# Mutating a minibinder against a Nocardioides inositol monophosphatase family protein

Our target is an inositol monophosphatase family protein from Nocardioides, or possibly one domain of it.

Target sequence: MLSEEASDDRVRLEADRVWIIDPLDGTREFSEPPRDDWAVHVALWEKGAGEKGDLTVGAVAQPALGETFNTAMPSVVPPRTSARPRIAVSRSRPPAFVEALAAELDAELVPMGSAGVKVMSVVRDVADAYVHAGGQYEWDNAAPVAVARAAGLFCSRVDGSELVYNKDDVQLPDLIVCRPELADAIVDFVKRHGVG

Starting binder: QKLTANEVFKKVYKVIEKLGISPRDVIDLEVEPEKDSDGSKYFYIYIEISKDVNKDELESRIKEALKDLDLEIDVLYEDEN

In silico complex, binder last:
Amino acid sequence: MLSEEASDDRVRLEADRVWIIDPLDGTREFSEPPRDDWAVHVALWEKGAGEKGDLTVGAVAQPALGETFNTAMPSVVPPRTSARPRIAVSRSRPPAFVEALAAELDAELVPMGSAGVKVMSVVRDVADAYVHAGGQYEWDNAAPVAVARAAGLFCSRVDGSELVYNKDDVQLPDLIVCRPELADAIVDFVKRHGVG
Amino acid sequence: QKLTANEVFKKVYKVIEKLGISPRDVIDLEVEPEKDSDGSKYFYIYIEISKDVNKDELESRIKEALKDLDLEIDVLYEDEN
Repeated sequence: MLSEEASDDRVRLEADRVWIIDPLDGTREFSEPPRDDWAVHVALWEKGAGEKGDLTVGAVAQPALGETFNTAMPSVVPPRTSARPRIAVSRSRPPAFVEALAAELDAELVPMGSAGVKVMSVVRDVADAYVHAGGQYEWDNAAPVAVARAAGLFCSRVDGSELVYNKDDVQLPDLIVCRPELADAIVDFVKRHGVG
Repeated sequence: QKLTANEVFKKVYKVIEKLGISPRDVIDLEVEPEKDSDGSKYFYIYIEISKDVNKDELESRIKEALKDLDLEIDVLYEDEN
């Protein structure tokens, strides 16, 4: 098991199935403050899925918002209604590469909270893309990524390569989660300009 | 600057671990390479934390651990955003 709340038990690197769990998410920014309610992220990684193992099951529950998402009943992301894409970003100042990407796509930046919140914003049709190169932990995005992929969204490293989970080093350096029609433009932009 | 943003991220993460700060108390952690108007490079570090964390101690320890780097740090409580 790989979890935010537990010390890392390295036996997981030898296991055929690993649960990646974030039992408390930073979604407070979308709910009434402060609350007793939890957001729960649960993902299953399986060694036999794909070449390097992969996420096969994911669930995200936000009881305070009355929302649940899972890979068994994939979300349907409606077609985009605006030509101007929305890019989910942290409440920090935007990185230079993100500002340049937004200018190239004629996109607006939508500030919001944690990594999981930003991935789920694309699933929830609050944003059209999330592009991050500042690092995060596997448990921050595993369940949201599983849910997003099941919904037909594009999920990759910023260079377009596959996201790999249950790694020895649990840092995920970067990721893209976006509507499929934006994927080529975003990956091509990063190839031309880098992330910093 | 010889370090990548990912290497800086890991150093920040190690400071957090050494202080005994639970990952649950780190709401957001980002390290971005940046350029000043004169083209000089630095790292921007953004950390959003719960109120259970000693903000000033965390910031001071990161600055000391990374004292050889050009950096800018924002350590904010989640309620301050």

Every structure and every effect on binding here is computed rather than measured.

Trial 1. We begin with leucine in place of the binder's Glu34, a first-strand residue that only grazes the target from Arg93 to Ala96. Predicted binding strength seems level with that of the starting design, which we keep. Leucine makes no steady contact, and nearby polar bonds reshuffle, suggesting that this position contributes little itself.

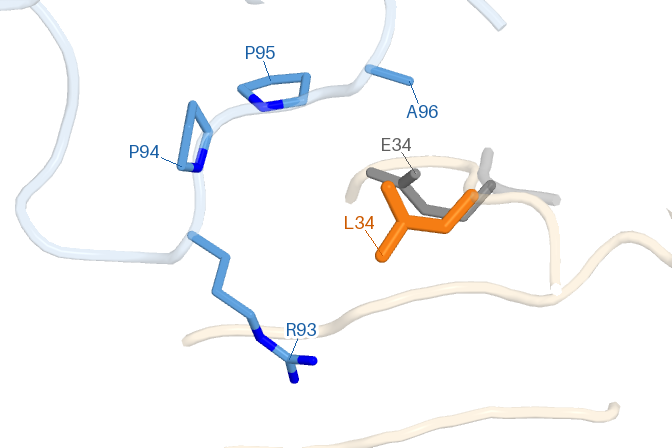
Leucine in place of Glu34 beside target Arg93 to Ala96, with the old side chain gray, the new one orange and the target's residues blue. Dashes in these pictures mark polar contacts in a single prediction; a bond that most other predictions lack is treated as absent in the text.

Trial 2. On the same strand, we put proline in place of Asp28, which hydrogen-bonds to the target's Ser90 and forms a salt bridge with its Lys118. With proline, the binder's predicted hold loosens sharply, so aspartate stays. No reliable bound arrangement emerges. Proline can make neither side-chain bond, and its ring may also distort the strand.

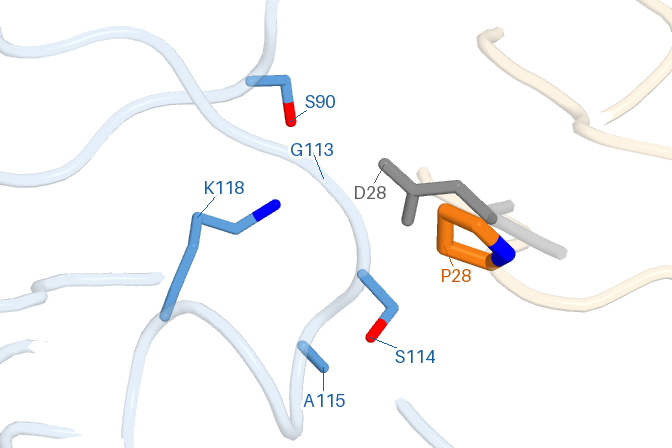
Proline in place of Asp28, near target Ser90 and Lys118.

Trial 3. In the binder's first helix, we try isoleucine in place of Phe9, which rests against target Gly135, Gln136, Tyr137 and Gln171. The modelled complex is likely looser than with the best design so far, and we keep phenylalanine. The binder's placement becomes uncertain. Presumably a short, branched side chain cannot cover this surface as a flat ring does.

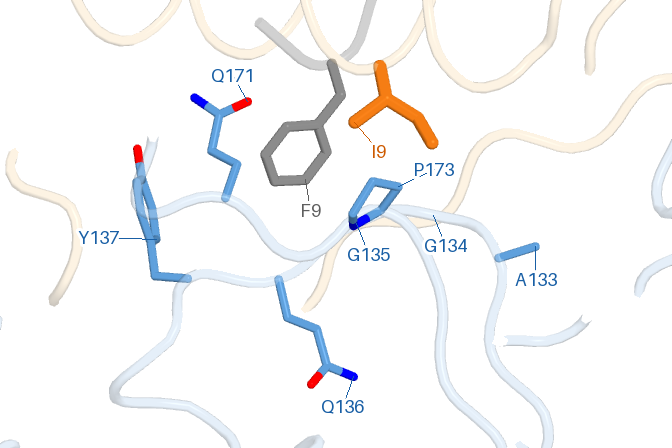
Isoleucine in place of Phe9, near target Gly135, Gln136, Tyr137 and Gln171.

Trial 4. Now we put glutamine in place of Asp28, the partner of target Ser90 and Lys118. Computed binding strength seems about the same, so the starting design stands. Glutamine only brushes those residues and their neighbors. The salt bridge therefore looks dispensable, at least with a polar replacement.

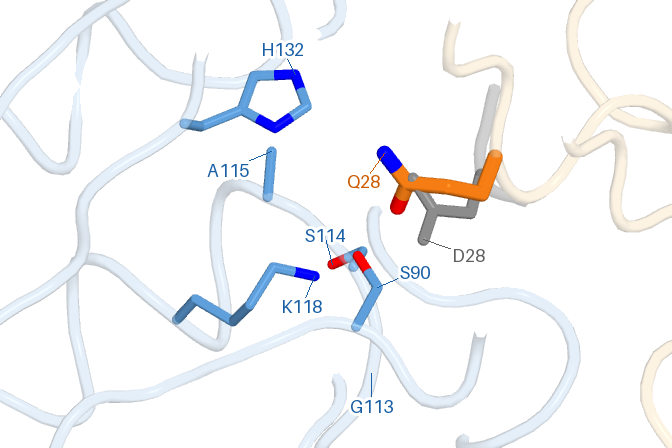
Glutamine in place of Asp28, near target Ser90, Lys118 and His132.

Trial 5. On the binder's third strand, we try tyrosine in place of Glu72, which forms a salt bridge with target Arg93. The predicted hold is essentially unchanged, and we leave this mutation behind. The ring lies against Arg93 while the binder's Glu34 takes up a salt bridge to it, which may offset the lost charge pair.

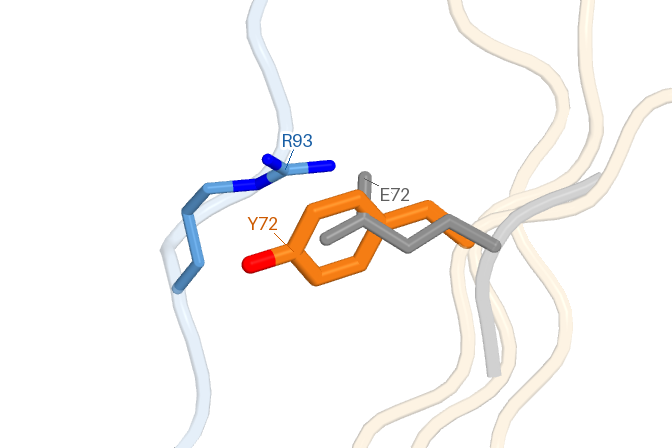
Tyrosine in place of Glu72, beside target Arg93.

Trial 6. On the second strand, we put aspartate in place of Tyr44, which packs against target Ser92 and Arg93. This complex is predicted to be looser, so tyrosine stays. We get no trustworthy picture of the bound state. An acid might seem a natural partner for arginine, but the ring's broad surface apparently matters more here.

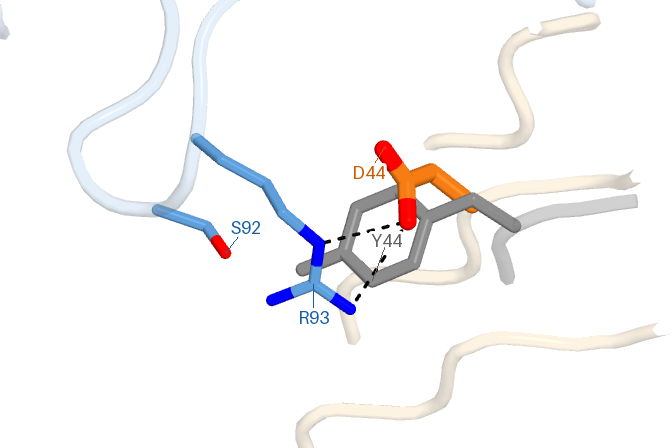
Aspartate in place of Tyr44, beside target Ser92 and Arg93.

Trial 7. Further along that strand comes phenylalanine in place of Tyr46, which leans on target Ser92. Predicted binding strength seems higher, and this becomes the best design so far. The ring now covers Arg91 as well as Ser92. Around it, the binder's Glu30 gains a hydrogen bond to Ser92, and its Tyr44 gains one to the backbone of Arg93. Removing the hydroxyl may let the binder settle closer against this target loop.

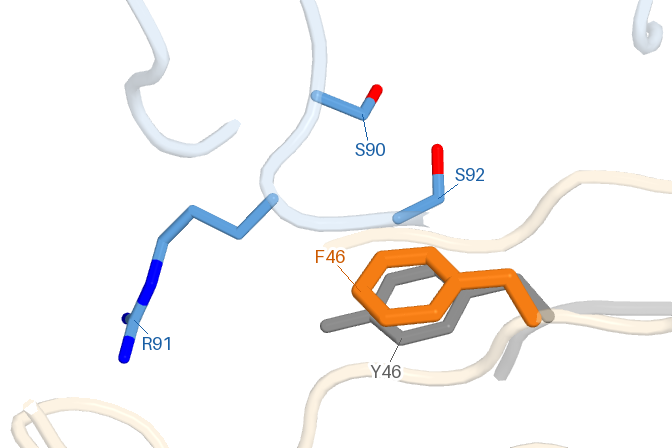
Phenylalanine in place of Tyr46, beside target Ser90, Arg91 and Ser92.

Trial 8. Near the binder's end, we try aspartate in place of Glu80, a loop residue joined to target Arg91 by a backbone hydrogen bond. The modelled hold is about the same as for the best design so far, so we keep glutamate. Aspartate has no lasting contact with the target, which suggests that this bond adds little.

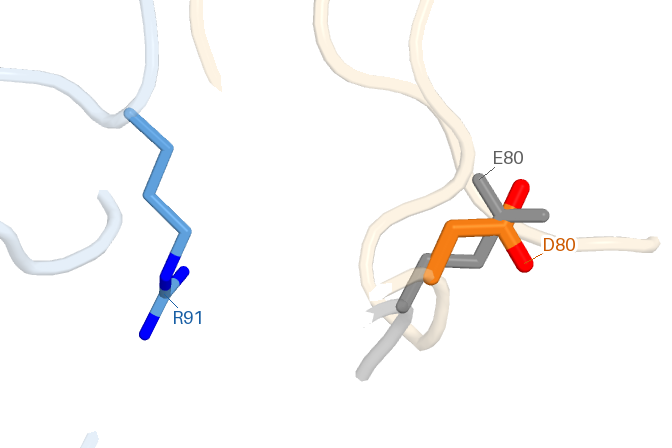
Aspartate in place of Glu80, beside target Arg91.

Trial 9. We return to the first strand with leucine in place of Asp28, still bonded to target Ser90 and Lys118. The predicted complex is likely far looser, and we discard the mutation. No convincing binding arrangement appears. Since glutamine is tolerated while proline and leucine are not, the site probably needs polarity more than charge.

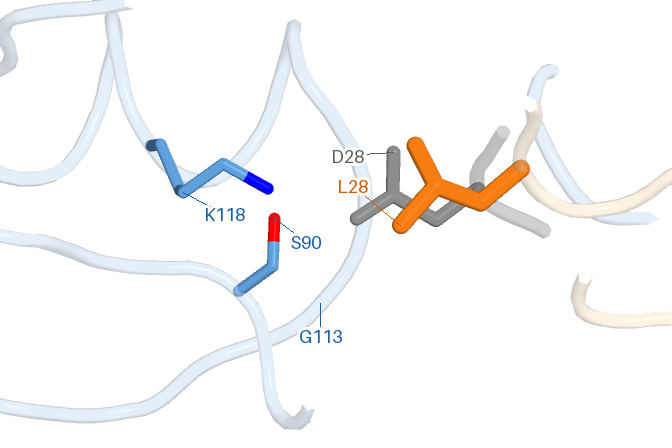
Leucine in place of Asp28, near target Ser90, Gly113 and Lys118.

Trial 10. Next is tyrosine in place of the binder's Glu32, which touches target Pro95 and hydrogen-bonds to the backbone of Gly134. Computed binding strength seems far higher, giving us a new best design so far. Tyrosine retains a hydrogen bond to Gly134 and packs across Pro95, Ala133 and Gly134. A ring plausibly suits these small, nonpolar residues better than a charged group does. Elsewhere, the binder's Tyr13 bonds to target Glu4, and its Arg24 comes close to the similarly charged target Arg28.

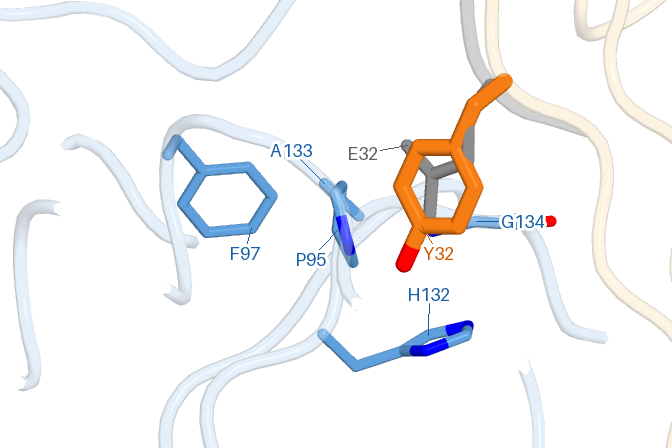
Tyrosine in place of Glu32, near target Pro95, Ala133 and Gly134.

Trial 11. We now put aspartate in place of Glu72, shortening the side chain that pairs with target Arg93. The predicted hold hardly changes, and we keep glutamate. Aspartate preserves the salt bridge, and the binder's Glu34 joins in. Together with the tyrosine result, this suggests a forgiving position.

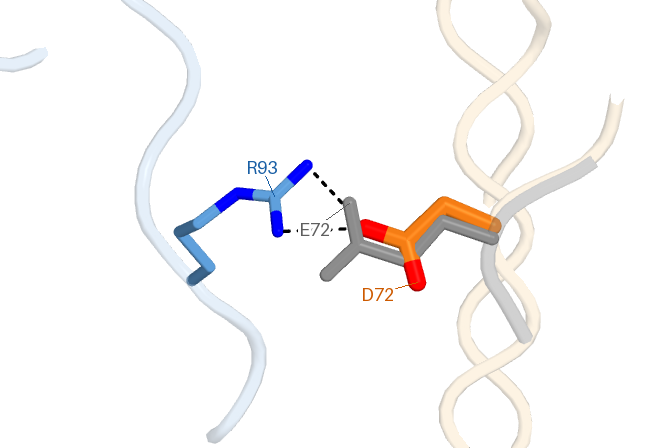
Aspartate in place of Glu72, beside target Arg93.

Trial 12. Here we try leucine in place of the binder's Phe46, whose ring covers target Arg91 and Ser92. The modelled complex is likely much looser than with the best design so far, so the ring stays. Leucine reaches Ser92 but no longer packs against Arg91. Being hydrophobic is apparently insufficient, and the position seems to need an aromatic ring's reach and flat face.

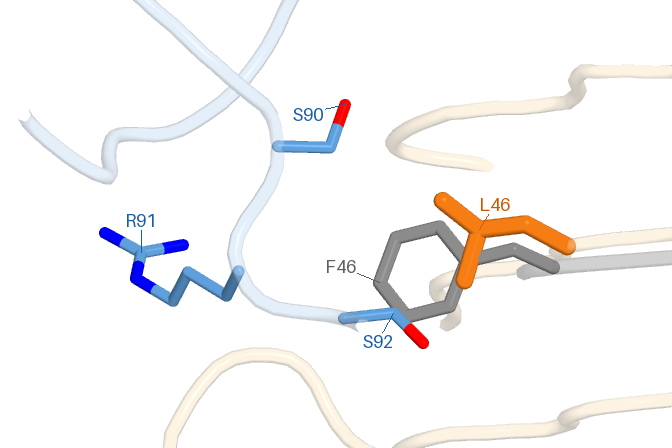
Leucine in place of Phe46, beside target Ser90, Arg91 and Ser92.

Trial 13. We put isoleucine in place of Tyr44, which now both packs against target Ser92 and Arg93 and hydrogen-bonds to the latter's backbone. Predicted binding strength seems far lower, and we keep tyrosine. Isoleucine scarcely reaches Arg93, and the binder's Glu30 loses its bond to Ser92. Like aspartate, it lacks both the ring and the hydroxyl, so either or both could explain the loss.

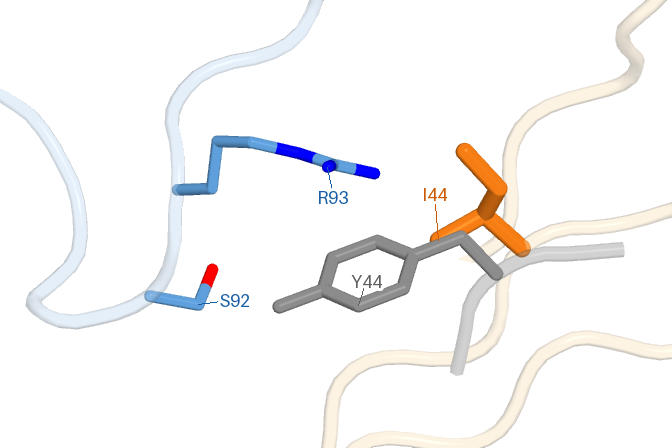
Isoleucine in place of Tyr44, beside target Ser92 and Arg93.

Trial 14. Back in the first helix, we try arginine in place of Glu17, which has no steady contact with the target. With arginine, the predicted hold tightens, and this becomes the best design so far. The new side chain only skims target Glu4, and the binder's Tyr13 loses its bond to that residue, so direct contacts explain little. A positive charge may simply suit this acidic neighborhood better. The binder's Arg24 also no longer crowds target Arg28, which may help.

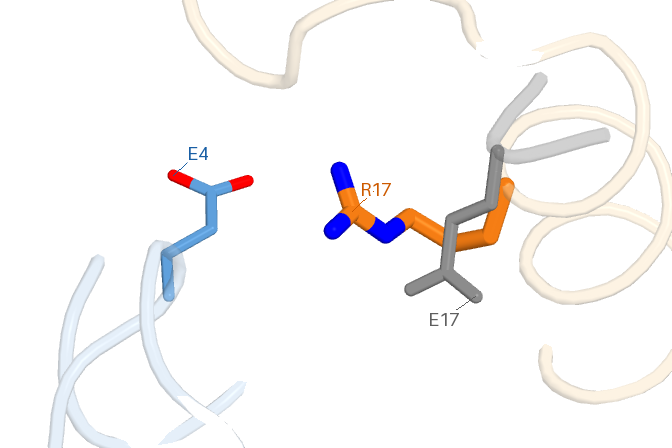
Arginine in place of Glu17, near target Glu4.

Trial 15. Now comes leucine in place of the binder's Tyr32, which packs across target Pro95, Ala133 and Gly134 and bonds to the Gly134 backbone. The complex is expected to be looser, so tyrosine remains. Leucine touches the same residues but loses the hydrogen bond. Glutamate offers that bond with less packing, so tyrosine's advantage probably lies in supplying both.

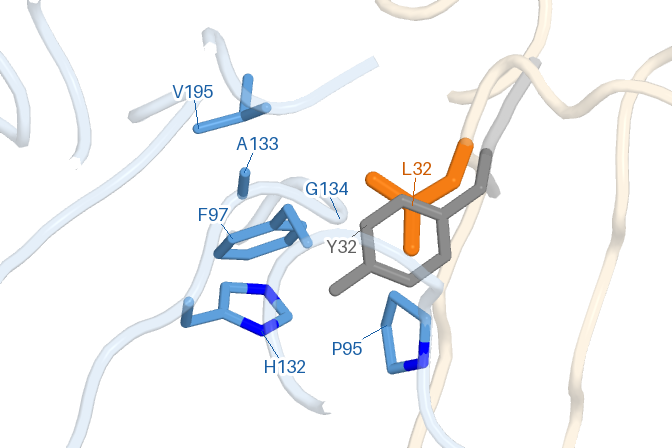
Leucine in place of Tyr32, near target Pro95, Ala133 and Gly134.

Trial 16. In the loop after the first helix, we put histidine in place of Pro23, which rests on target Glu4. Computed binding strength seems level with the best design so far, and we keep proline. Histidine still touches Glu4 and adds a hydrogen bond to target Asp22, while the binder's Arg17 forms a salt bridge with Glu4. These additions bring no clear predicted gain, perhaps because water competes for the same groups.

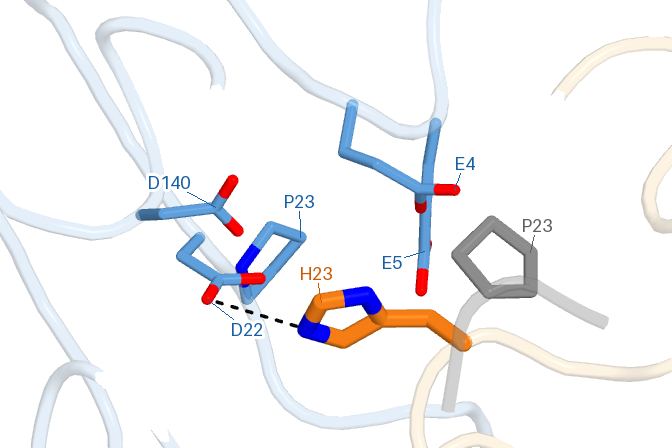
Histidine in place of Pro23, near target Glu4 and Asp22.

Trial 17. We try tyrosine in place of the binder's Phe9, which lies along the target from Gly134 to Tyr137. The modelled hold is about the same, so phenylalanine stays. Tyrosine still packs against Gly135 and Tyr137. Set beside the isoleucine result, this suggests that the ring matters and an added hydroxyl is merely tolerated.

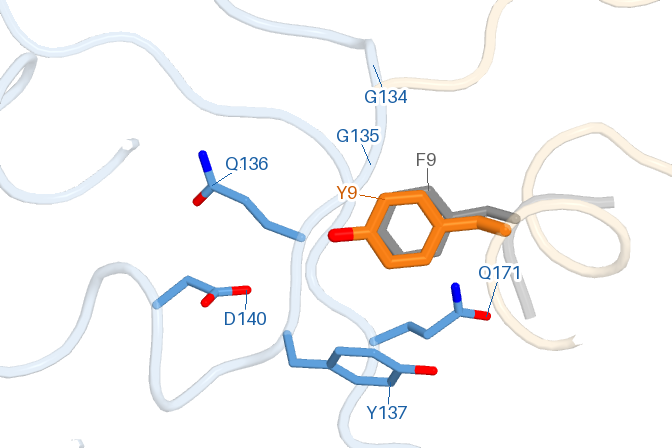
Tyrosine in place of Phe9, beside target Gly134 to Tyr137.

Trial 18. On the second strand, we put threonine in place of Glu48, which forms a salt bridge with target Arg91. The predicted complex is likely far looser, and we keep glutamate. Threonine makes no steady contact, and the binder also loses ties from Asn6 to target Gln171, Ile27 to Gly113, and Glu30 to Ser92. Glutamate's length and charge may help seat the wider interface.

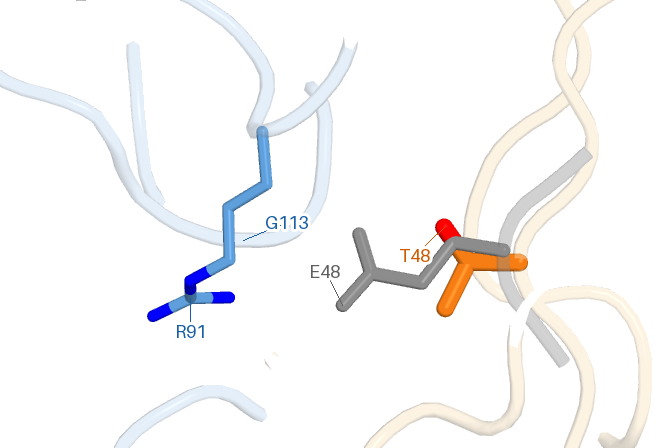
Threonine in place of Glu48, near target Arg91 and Gly113.

The best design overall carries phenylalanine in place of Tyr46, tyrosine in place of Glu32 and arginine in place of Glu17. It is predicted to bind far more strongly than the starting design, with a confidently modelled interface.

Final binder: QKLTANEVFKKVYKVIRKLGISPRDVIDLEVYPEKDSDGSKYFYIFIEISKDVNKDELESRIKEALKDLDLEIDVLYEDEN

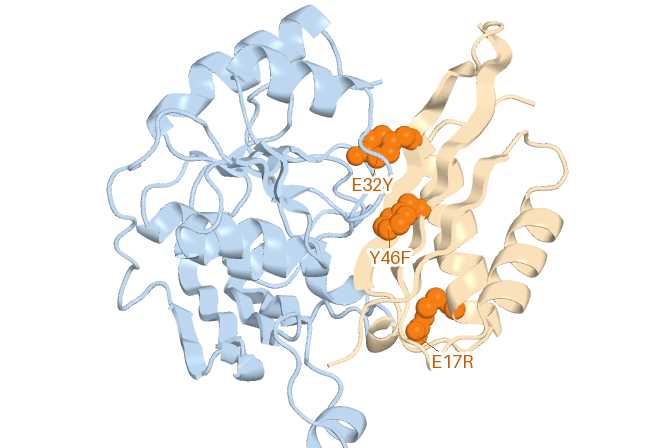
The whole final complex, with the target pale blue, the binder pale orange and the side chains that differ from the start as orange spheres.

So what does this target want from a binder? The predictions favor aromatic rings against its loops. On the binder, that means Phe46 over target Arg91 and Ser92, Tyr44 against Ser92 and Arg93, Tyr32 across Pro95, Ala133 and Gly134, and phenylalanine or tyrosine at position 9 against Gly135 and Tyr137.

Around those rings, they favor binder Glu48 paired with target Arg91, a polar side chain at position 28 near target Ser90 and Lys118, and arginine over glutamate at position 17 near target Glu4. The binder's Glu30 and the backbone of its Val31 also make hydrogen bonds to the target, though no trial mutates them. Binder positions 23, 34, 72 and 80 tolerate the changes tried.

The predictions argue against trading the rings for leucine or isoleucine, placing aspartate at position 44, putting proline or leucine at position 28, and shortening Glu48 to threonine.